Designing a minibinder against a flavodoxin family protein

The target is a flavodoxin family protein from Alphaproteobacteria: MKRLLIIHHSMTDGTRQMGQAALEGAMGESNIAVAGMHAAETSAEDLLESDGYIFATPENLASMAGVMKDFFDRCYYPLLDQIQGRPYATQTPEAIAAPKTISTADLARCHELGAAFAAGLTAGIF

The starting design is a 65-residue minibinder: QKDLSVEERKEFFKKVYKKSKMSPEEFVSLWLGGGFKGAKNIEETVEALSELFPDVDVDEYARRR

The two are predicted to dock like this:
Amino acid sequence: MKRLLIIHHSMTDGTRQMGQAALEGAMGESNIAVAGMHAAETSAEDLLESDGYIFATPENLASMAGVMKDFFDRCYYPLLDQIQGRPYATQTPEAIAAPKTISTADLARCHELGAAFAAGLTAGIF
Amino acid sequence: QKDLSVEERKEFFKKVYKKSKMSPEEFVSLWLGGGFKGAKNIEETVEALSELFPDVDVDEYARRR
Repeated sequence: MKRLLIIHHSMTDGTRQMGQAALEGAMGESNIAVAGMHAAETSAEDLLESDGYIFATPENLASMAGVMKDFFDRCYYPLLDQIQGRPYATQTPEAIAAPKTISTADLARCHELGAAFAAGLTAGIF
Repeated sequence: QKDLSVEERKEFFKKVYKKSKMSPEEFVSLWLGGGFKGAKNIEETVEALSELFPDVDVDEYARRR
């Protein structure tokens, strides 16, 4: 059974809502184990046990939040030789100059991404 | 290590697209244009999506990866 890990970096509304929407979408797939975790609480073992990852962040990787950057520096990059090639996705809302506000459309897109990614992992598309 | 054929990929994408609320462009963008990374055998995916969505410039999205 494939395992999907969804990693977010905020305890507030923003990336938590995005991560939760993706989790709910992924849970619609019947032959997959899905878990959501905060980046600060995600360990190297969690990555090694998972077949794919969704990084729930409103920013692209070049401007990613410090908590998510710390997670990558601590866990992801040191394990790269072992997890290289495992599929992943990032959830980025449309770029906005104003403060980030997660719309119903953004959450629907996160849900669609989670469902599609879970289906792809199960079907072996990746 | 089984790689899916172009036809198997088409059937997969057809089923997933039918359940989605995305436009053809949004769907292709999700699968090729930066939504999903780490995927292999990209040429078969490009061919499958091109056959399903002939009005979308699938090769353009593939070049953005």

The site is mostly nonpolar. A target helix supplies Leu113, Ala116, Phe117, Ala119, Gly120 and Ala123, along with the acidic Glu112, and leads into a tail of Gly124, Ile125 and Phe126. A neighboring strand adds Tyr88 and Ala89.

The binder starts with Phe12, Trp31 and Phe36 against this surface, while its Arg9 and Lys37 hydrogen-bond to the target's backbone. All structures and binding outcomes here are computed predictions, and none has been measured. Each variant is compared with the reference, the best design up to that point, and every swap is in the binder.

What does F12Y do? Phe12, in the binder's first helix, rests against the target's Ala119, Gly120, Ala123 and Ile125. The variant is expected to be a much weaker binder, and it cannot be placed reliably on the target. Tyrosine adds only a hydroxyl, so this close-fitting, nonpolar patch probably lacks either room or a partner for that group.

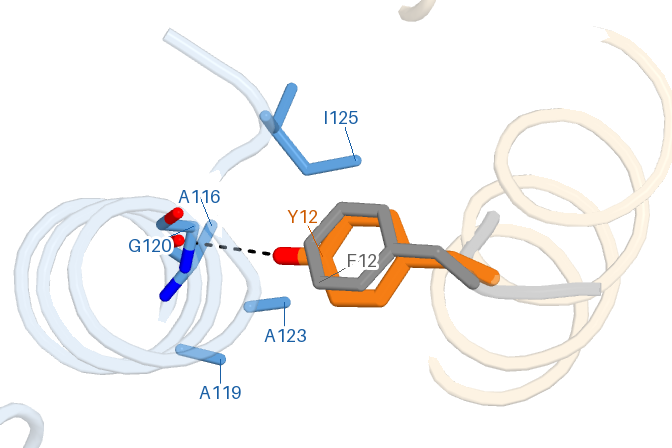
F12Y beside target Ala119, Gly120, Ala123 and Ile125, with the old side chain in gray, the new one in orange and target residues in blue. Each close-up shows one of several predicted models, with close polar atoms joined by dashes; only those that persist from model to model count as bonds in the text.

How do M22Y and W31Y fare together? Met22, in a binder loop, touches target Glu112, and Trp31, in the second helix, covers target Ala116, Ile125 and Phe126. The prediction is a weaker binder. Tyr22 still meets Glu112, but Tyr31 keeps only Phe126, and binder Leu30 loses target Leu113. The smaller ring at 31 is a plausible cause, though the two swaps cannot be separated here.

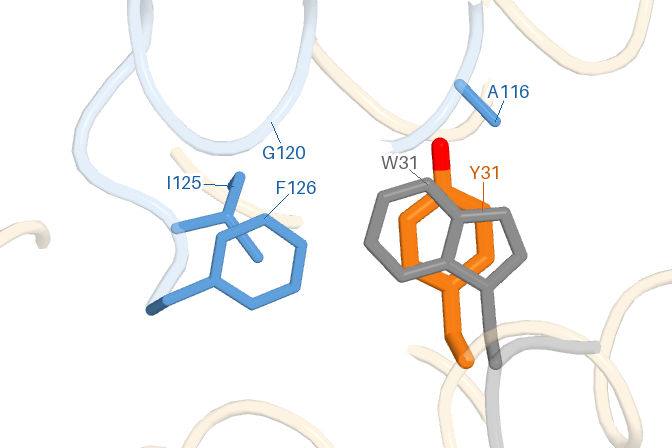
W31Y with target Ala116, Gly120, Ile125 and Phe126.

What about Q1S and K2P, at the binder's N-terminus? Neither Gln1 nor Lys2 has a lasting contact with the target. This variant is expected to be a stronger binder, and it becomes the reference. Ser1 only grazes target Gly124 and Pro2 makes no steady contact, so the interface does little to explain the gain.

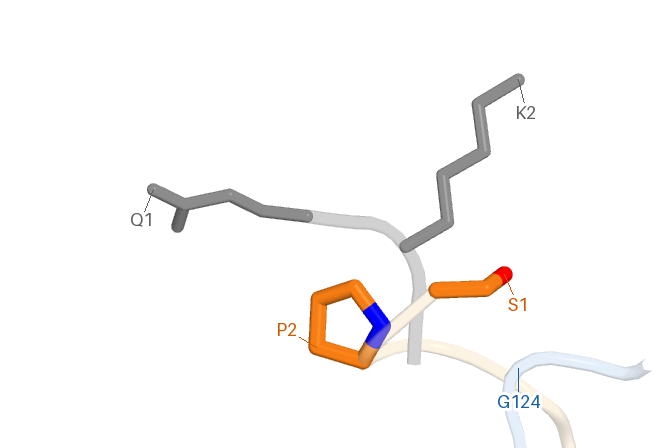
Q1S and K2P near target Gly124, with the old binder laid onto the new pose.

What happens with F13V? Phe13 sits in the binder's first helix and just brushes target Ile125. A much weaker binder is expected, with no dependable model of the complex. So faint a contact cannot account for that. The ring may support the binder's own fold, and valine is both smaller and less suited to a helix.

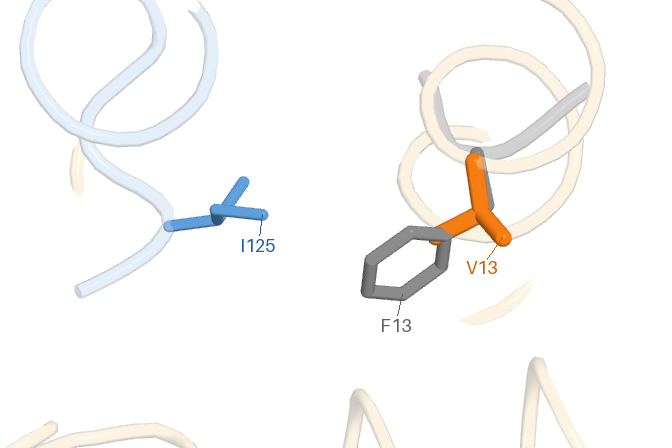
F13V beside target Ile125.

How does the binder respond to L4N? Leu4, in its opening loop, lies against target Gly124 and Ile125. The swap is expected to give a weaker binder. Asn4 only skims Ala123, Gly124 and Ile125, which suggests that a polar amide covers the target's tail less well than leucine does.

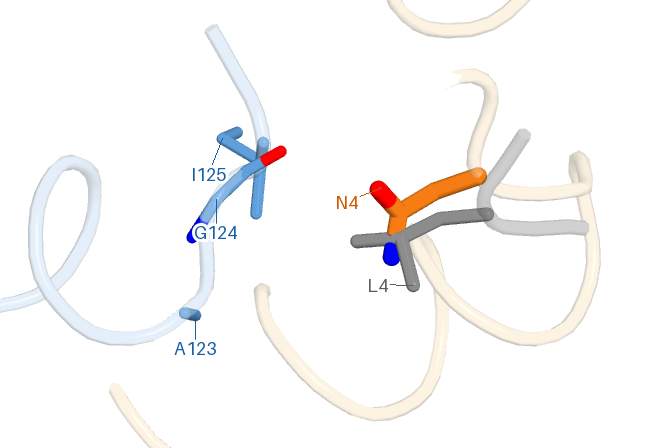
L4N with target Ala123, Gly124 and Ile125.

What comes of pairing F36Y with K37P? In the loop after the binder's second helix, Phe36 nestles among target Ala89, Leu113, Ala116, Phe117 and Phe126, while Lys37 leans on target Tyr88 and bonds to it backbone to backbone. The pair is predicted to make a weaker binder. Tyr36 keeps only Phe126 of those neighbors and hydrogen-bonds to the Ile125 backbone, and Pro37 moves to target Gly85. Binder Phe13 settles against Ile125, while binder Ala39 loses Phe126. Either swap could be responsible: a hydroxyl is costly to bury, and proline has no backbone NH to donate.

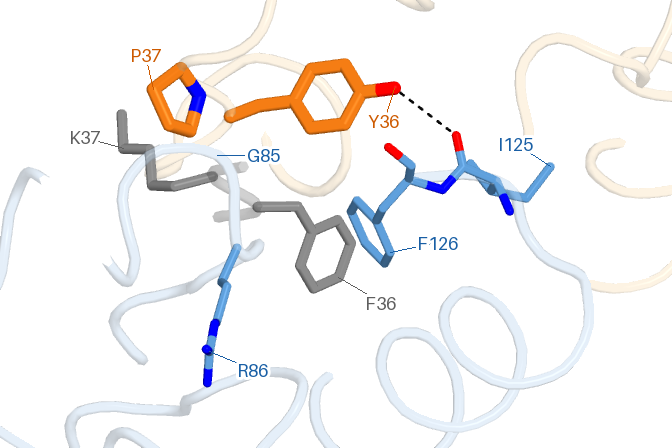
F36Y and K37P with target Gly85, Arg86, Ile125 and Phe126, the old binder laid onto the new pose.

And M22Q with K37L? Binder Met22 touches target Glu112, and binder Lys37 pairs with target Tyr88. Predicted binding is about the same, so the reference stays. Both new residues preserve the old contacts, including the backbone hydrogen bond, and binder Leu30 now reaches Glu112. Position 37 seems to work through its main chain, which leucine supplies as well as lysine.

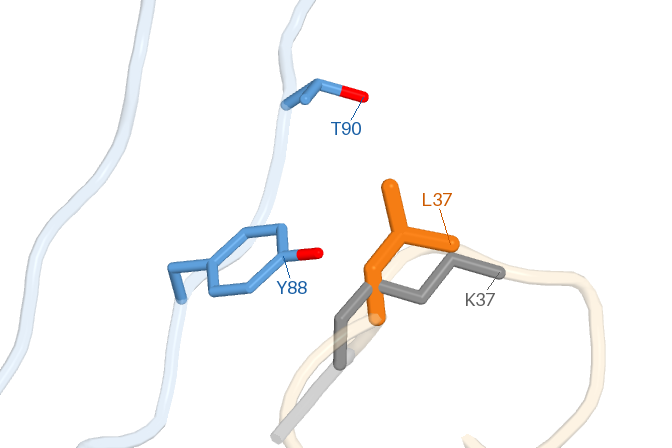
K37L beside target Tyr88 and Thr90.

What does a positive charge do in S20R? Ser20, in a binder loop, makes only glancing contact with target Glu112. The variant is expected to bind about as well as the reference and is not kept. Arg20 lies against Glu112 and forms a salt bridge, and binder Leu30 picks up target Ala116. The cost of shedding water and ordering a long side chain may cancel the attraction.

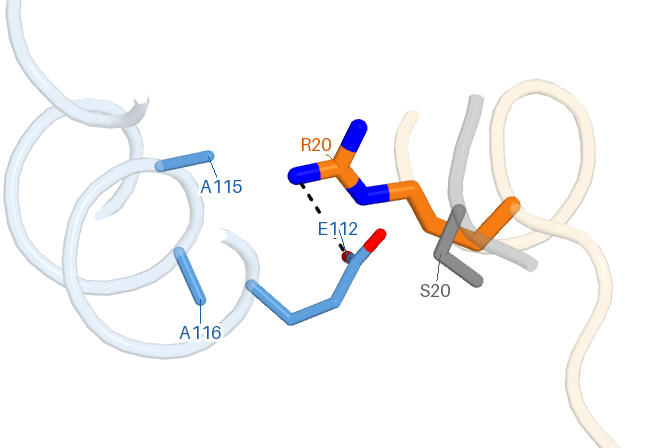
S20R with target Glu112, Ala115 and Ala116.

How does W31V turn out? In the current reference, binder Trp31 lies across target Ala116 and Phe126. The expectation is a far weaker binder, and no trustworthy bound arrangement emerges. A short, branched valine presumably cannot span the target's helix and tail as the broad indole ring does.

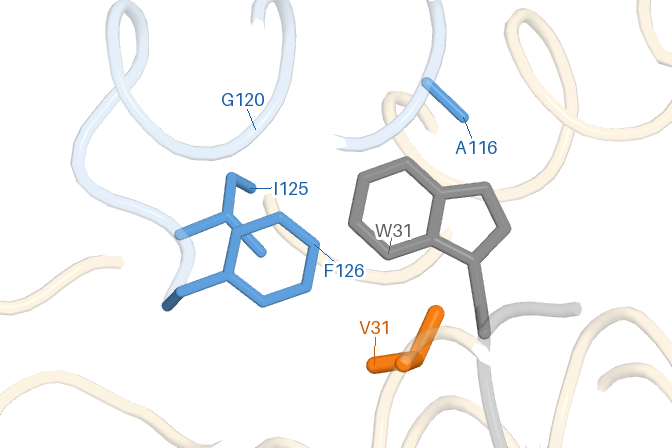
W31V with target Ala116, Gly120, Ile125 and Phe126.

What is the effect of F13R? Binder Phe13 has only its light touch on target Ile125. This variant is expected to be a much weaker binder, and its position on the target is uncertain. Arginine is large, so bulk alone does not seem to be enough here. A charge in a spot that may belong to the binder's core would be hard to accommodate.

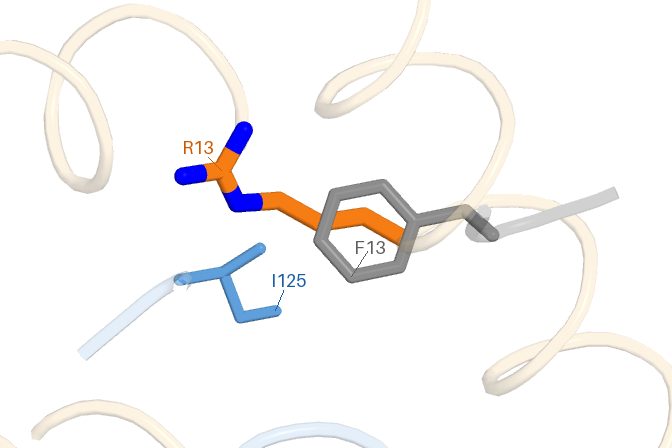
F13R beside target Ile125.

What if one ring replaces another, in W31H? Binder Trp31 contacts target Ala116 and Phe126. A far weaker binder is predicted, without a convincing complex. Histidine is smaller and more polar than tryptophan, and together with the valine result this points to a need for a wide hydrophobic face.

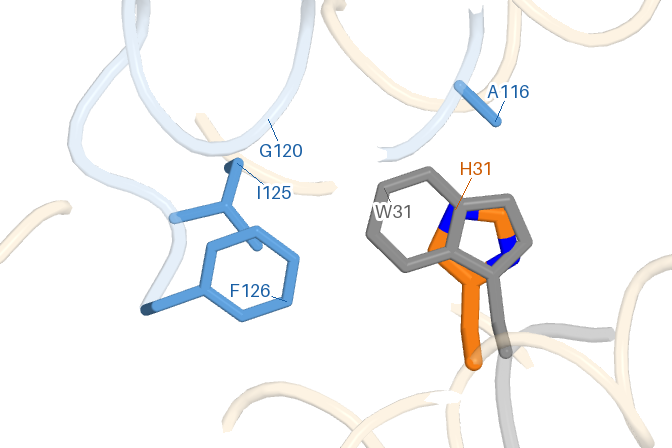
W31H with target Ala116, Gly120, Ile125 and Phe126.

Where does M22S lead? Binder Met22 rests on target Glu112. Expected binding is essentially unchanged, and the reference holds. Ser22 hydrogen-bonds to Glu112, as does binder Ser20, and binder Leu30 moves against the same glutamate. These polar contacts appear to be an even trade for the methionine's packing.

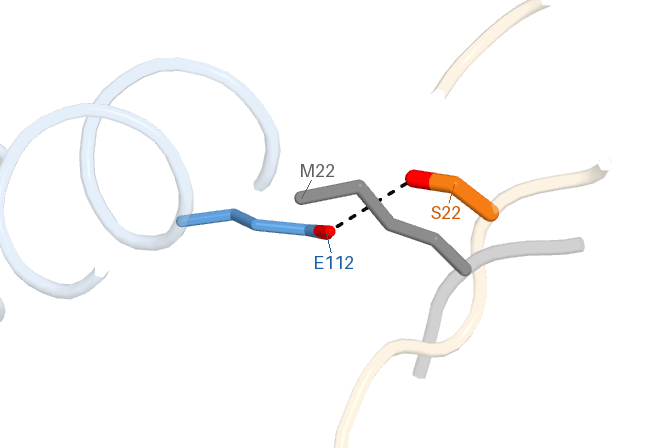
M22S beside target Glu112.

What do S1M and F13D do in combination? Binder Ser1 grazes target Gly124, and binder Phe13 grazes target Ile125. The result is expected to be a much weaker binder, with no reliable placement from which to read contacts. The swaps are not isolated, but the earlier results at 13 make aspartate the likelier cause.

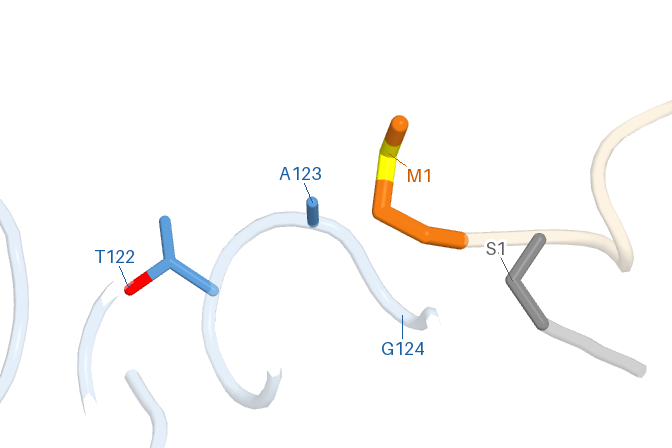
S1M near target Thr122, Ala123 and Gly124, with the variant laid onto the earlier design's pose.

How about K21T? Lys21, in the loop after the binder's first helix, hydrogen-bonds to target Glu112 through its backbone. A stronger binder is expected, and the swap joins the reference. Thr21 keeps the backbone bond and adds one from its side chain, while binder Ser20 also bonds to Glu112. A short hydroxyl side chain may help the loop cradle the carboxylate, at least in this pose.

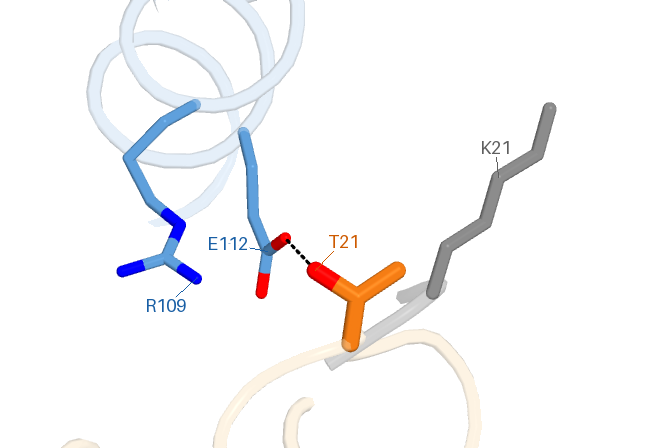
K21T with target Arg109 and Glu112.

What does F12H change? Binder Phe12 covers target Ala119, Gly120, Ala123 and Ile125. The variant is expected to be a weaker binder. His12 holds on to all but Gly120, and binder Trp31 slips off Ala116 and Gly120. New contacts from binder Phe13 to Ile125 and binder Val16 to Ala116 do not make up the difference. As with tyrosine, a more polar ring seems a poorer match for this patch.

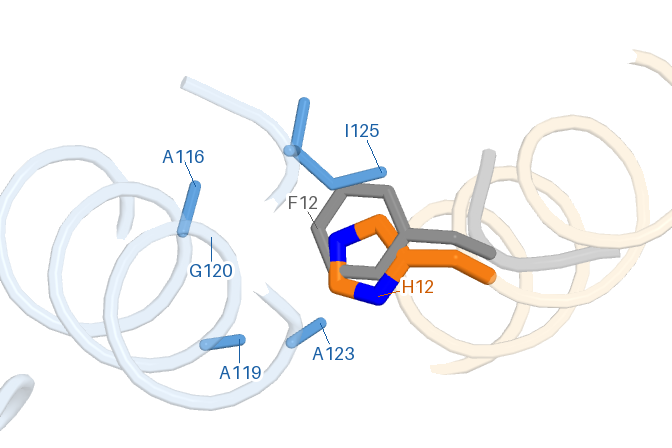
F12H with target Ala116, Ala119, Gly120, Ala123 and Ile125.

What happens when G34F puts a ring in place of a glycine? Gly34, in the loop after the binder's second helix, has no regular contact with the target. The variant is expected to be a stronger binder and takes over as the reference. The pose shifts, and Phe34 settles among target Ala89, Leu113, Ala116, Phe117 and Phe126, where binder Phe36 used to sit. Phe36 leaves Ala89 and Ala116 and gains Ile125. Backbone hydrogen bonds now join binder Gly35 to target Tyr88 and binder Lys37 to target Phe126. The gain probably comes from the whole rearranged loop, which fills the pocket and also grips the tail.

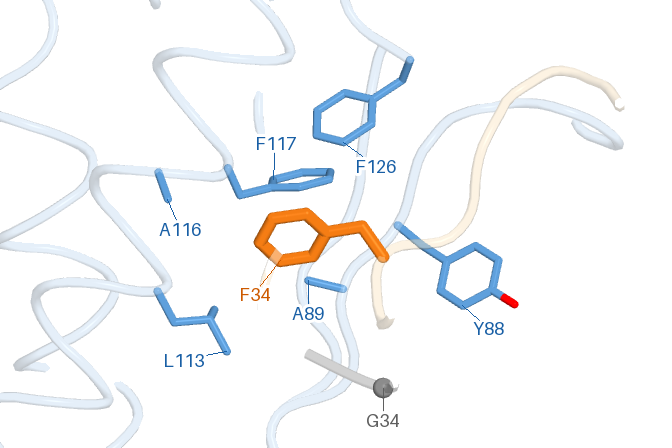
G34F among target Tyr88, Ala89, Leu113, Ala116, Phe117 and Phe126, with the old binder laid onto the new pose.

How does G38S compare? Gly38, further along that binder loop, only brushes target Phe126. The variant is expected to be neither stronger nor weaker to any clear degree, and it is set aside. Ser38 makes the same faint contact, so its hydroxyl apparently finds little to do.

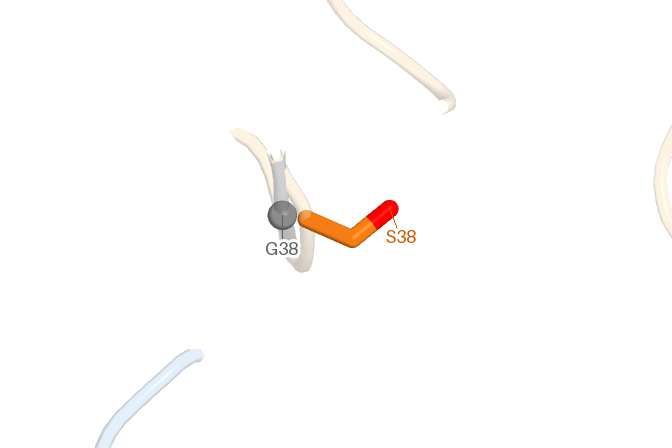
G38S, with no target residue close enough to be drawn.

What follows from T21K with K37G? Binder Thr21 bonds to target Glu112 through backbone and side chain, and binder Lys37 lies against target Phe126 and bonds to its backbone. Binding is predicted to stay about level, leaving the reference in place. Lys21 hardly reaches Glu112, and binder Ser20 loses its bond there. Gly37 keeps the backbone bond, and binder Leu4 regains target Gly124. The contacts do not explain why undoing K21T costs so little. Perhaps the Glu112 bonds matter less in the shifted pose, or the swaps offset each other.

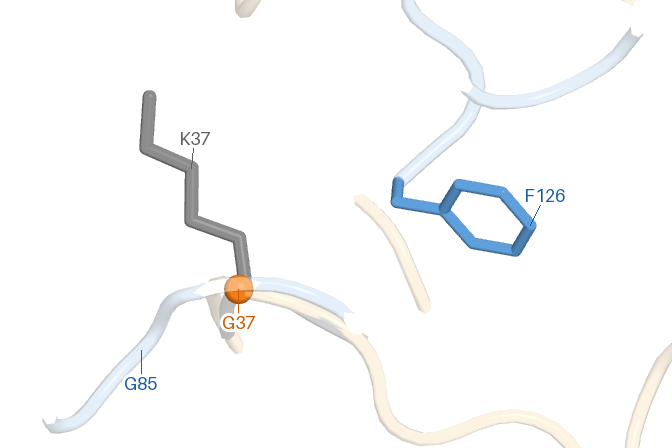
K37G with target Gly85 and Phe126.

And K37G alongside G38S? Binder Lys37 has both packing and a backbone bond with target Phe126, which binder Gly38 just skims. A binder of similar strength is expected, and neither swap is carried forward. Gly37 gives up the packing but retains the bond, and Ser38 remains peripheral. Again, the main chain at 37 seems to matter more than the side chain.

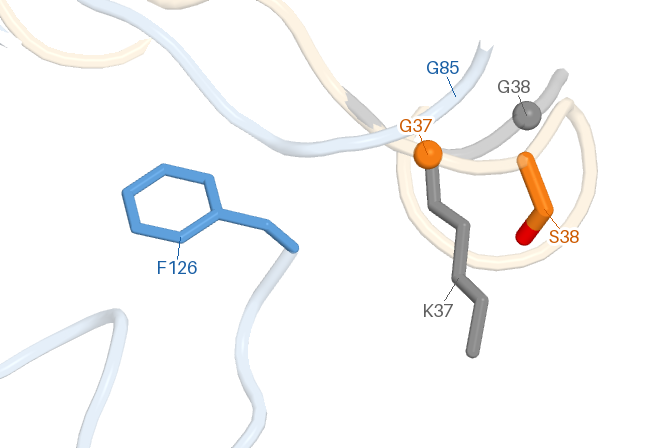
K37G and G38S with target Gly85 and Phe126.

The best design overall carries Q1S, K2P, K21T and G34F. Its interface is modelled with confidence, and it is expected to be a much stronger binder than the starting design. Its sequence is: SPDLSVEERKEFFKKVYKKSTMSPEEFVSLWLGFGFKGAKNIEETVEALSELFPDVDVDEYARRR

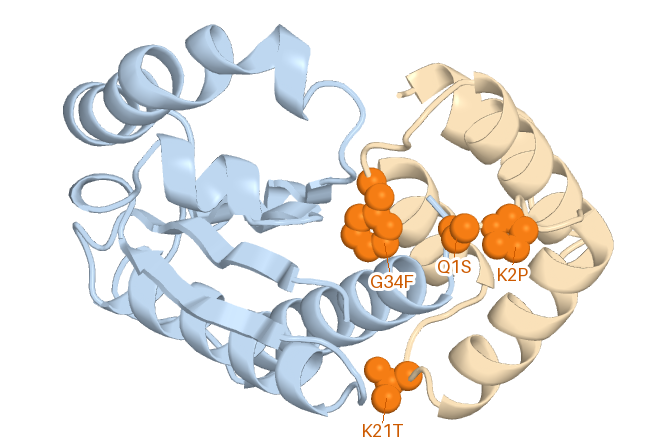
The whole final complex, with the target in pale blue, the binder in pale orange and the side chains that differ from the start as orange spheres.

What the predictions favor against this target is, above all, broad aromatic cover of its helix and tail. On the binder, that means Phe12 over the small residues around target Gly120, Trp31 spanning target Ala116 and Phe126, and Phe34 in the pocket by target Ala89 and Phe117, with Phe36 on the tail. Binder Leu4 is best left nonpolar, and binder Phe13 is worth keeping despite its slight contact, possibly for the sake of the fold.

Around that core, the favored design hydrogen-bonds to the target's backbone: binder Gly35 to Tyr88, binder Arg9 to Ile125, and binder Lys37 and Asn41 to Phe126. Binder positions 20, 22, 37 and 38 tolerate some change, and threonine at 21 suits target Glu112, though its benefit may depend on the pose. Ser1 and Pro2 are favored as a pair, for reasons that remain unclear. The predictions argue against more polar rings at 12, small or charged residues at 13 and smaller side chains at 31, and against combining tyrosine at 36 with proline at 37.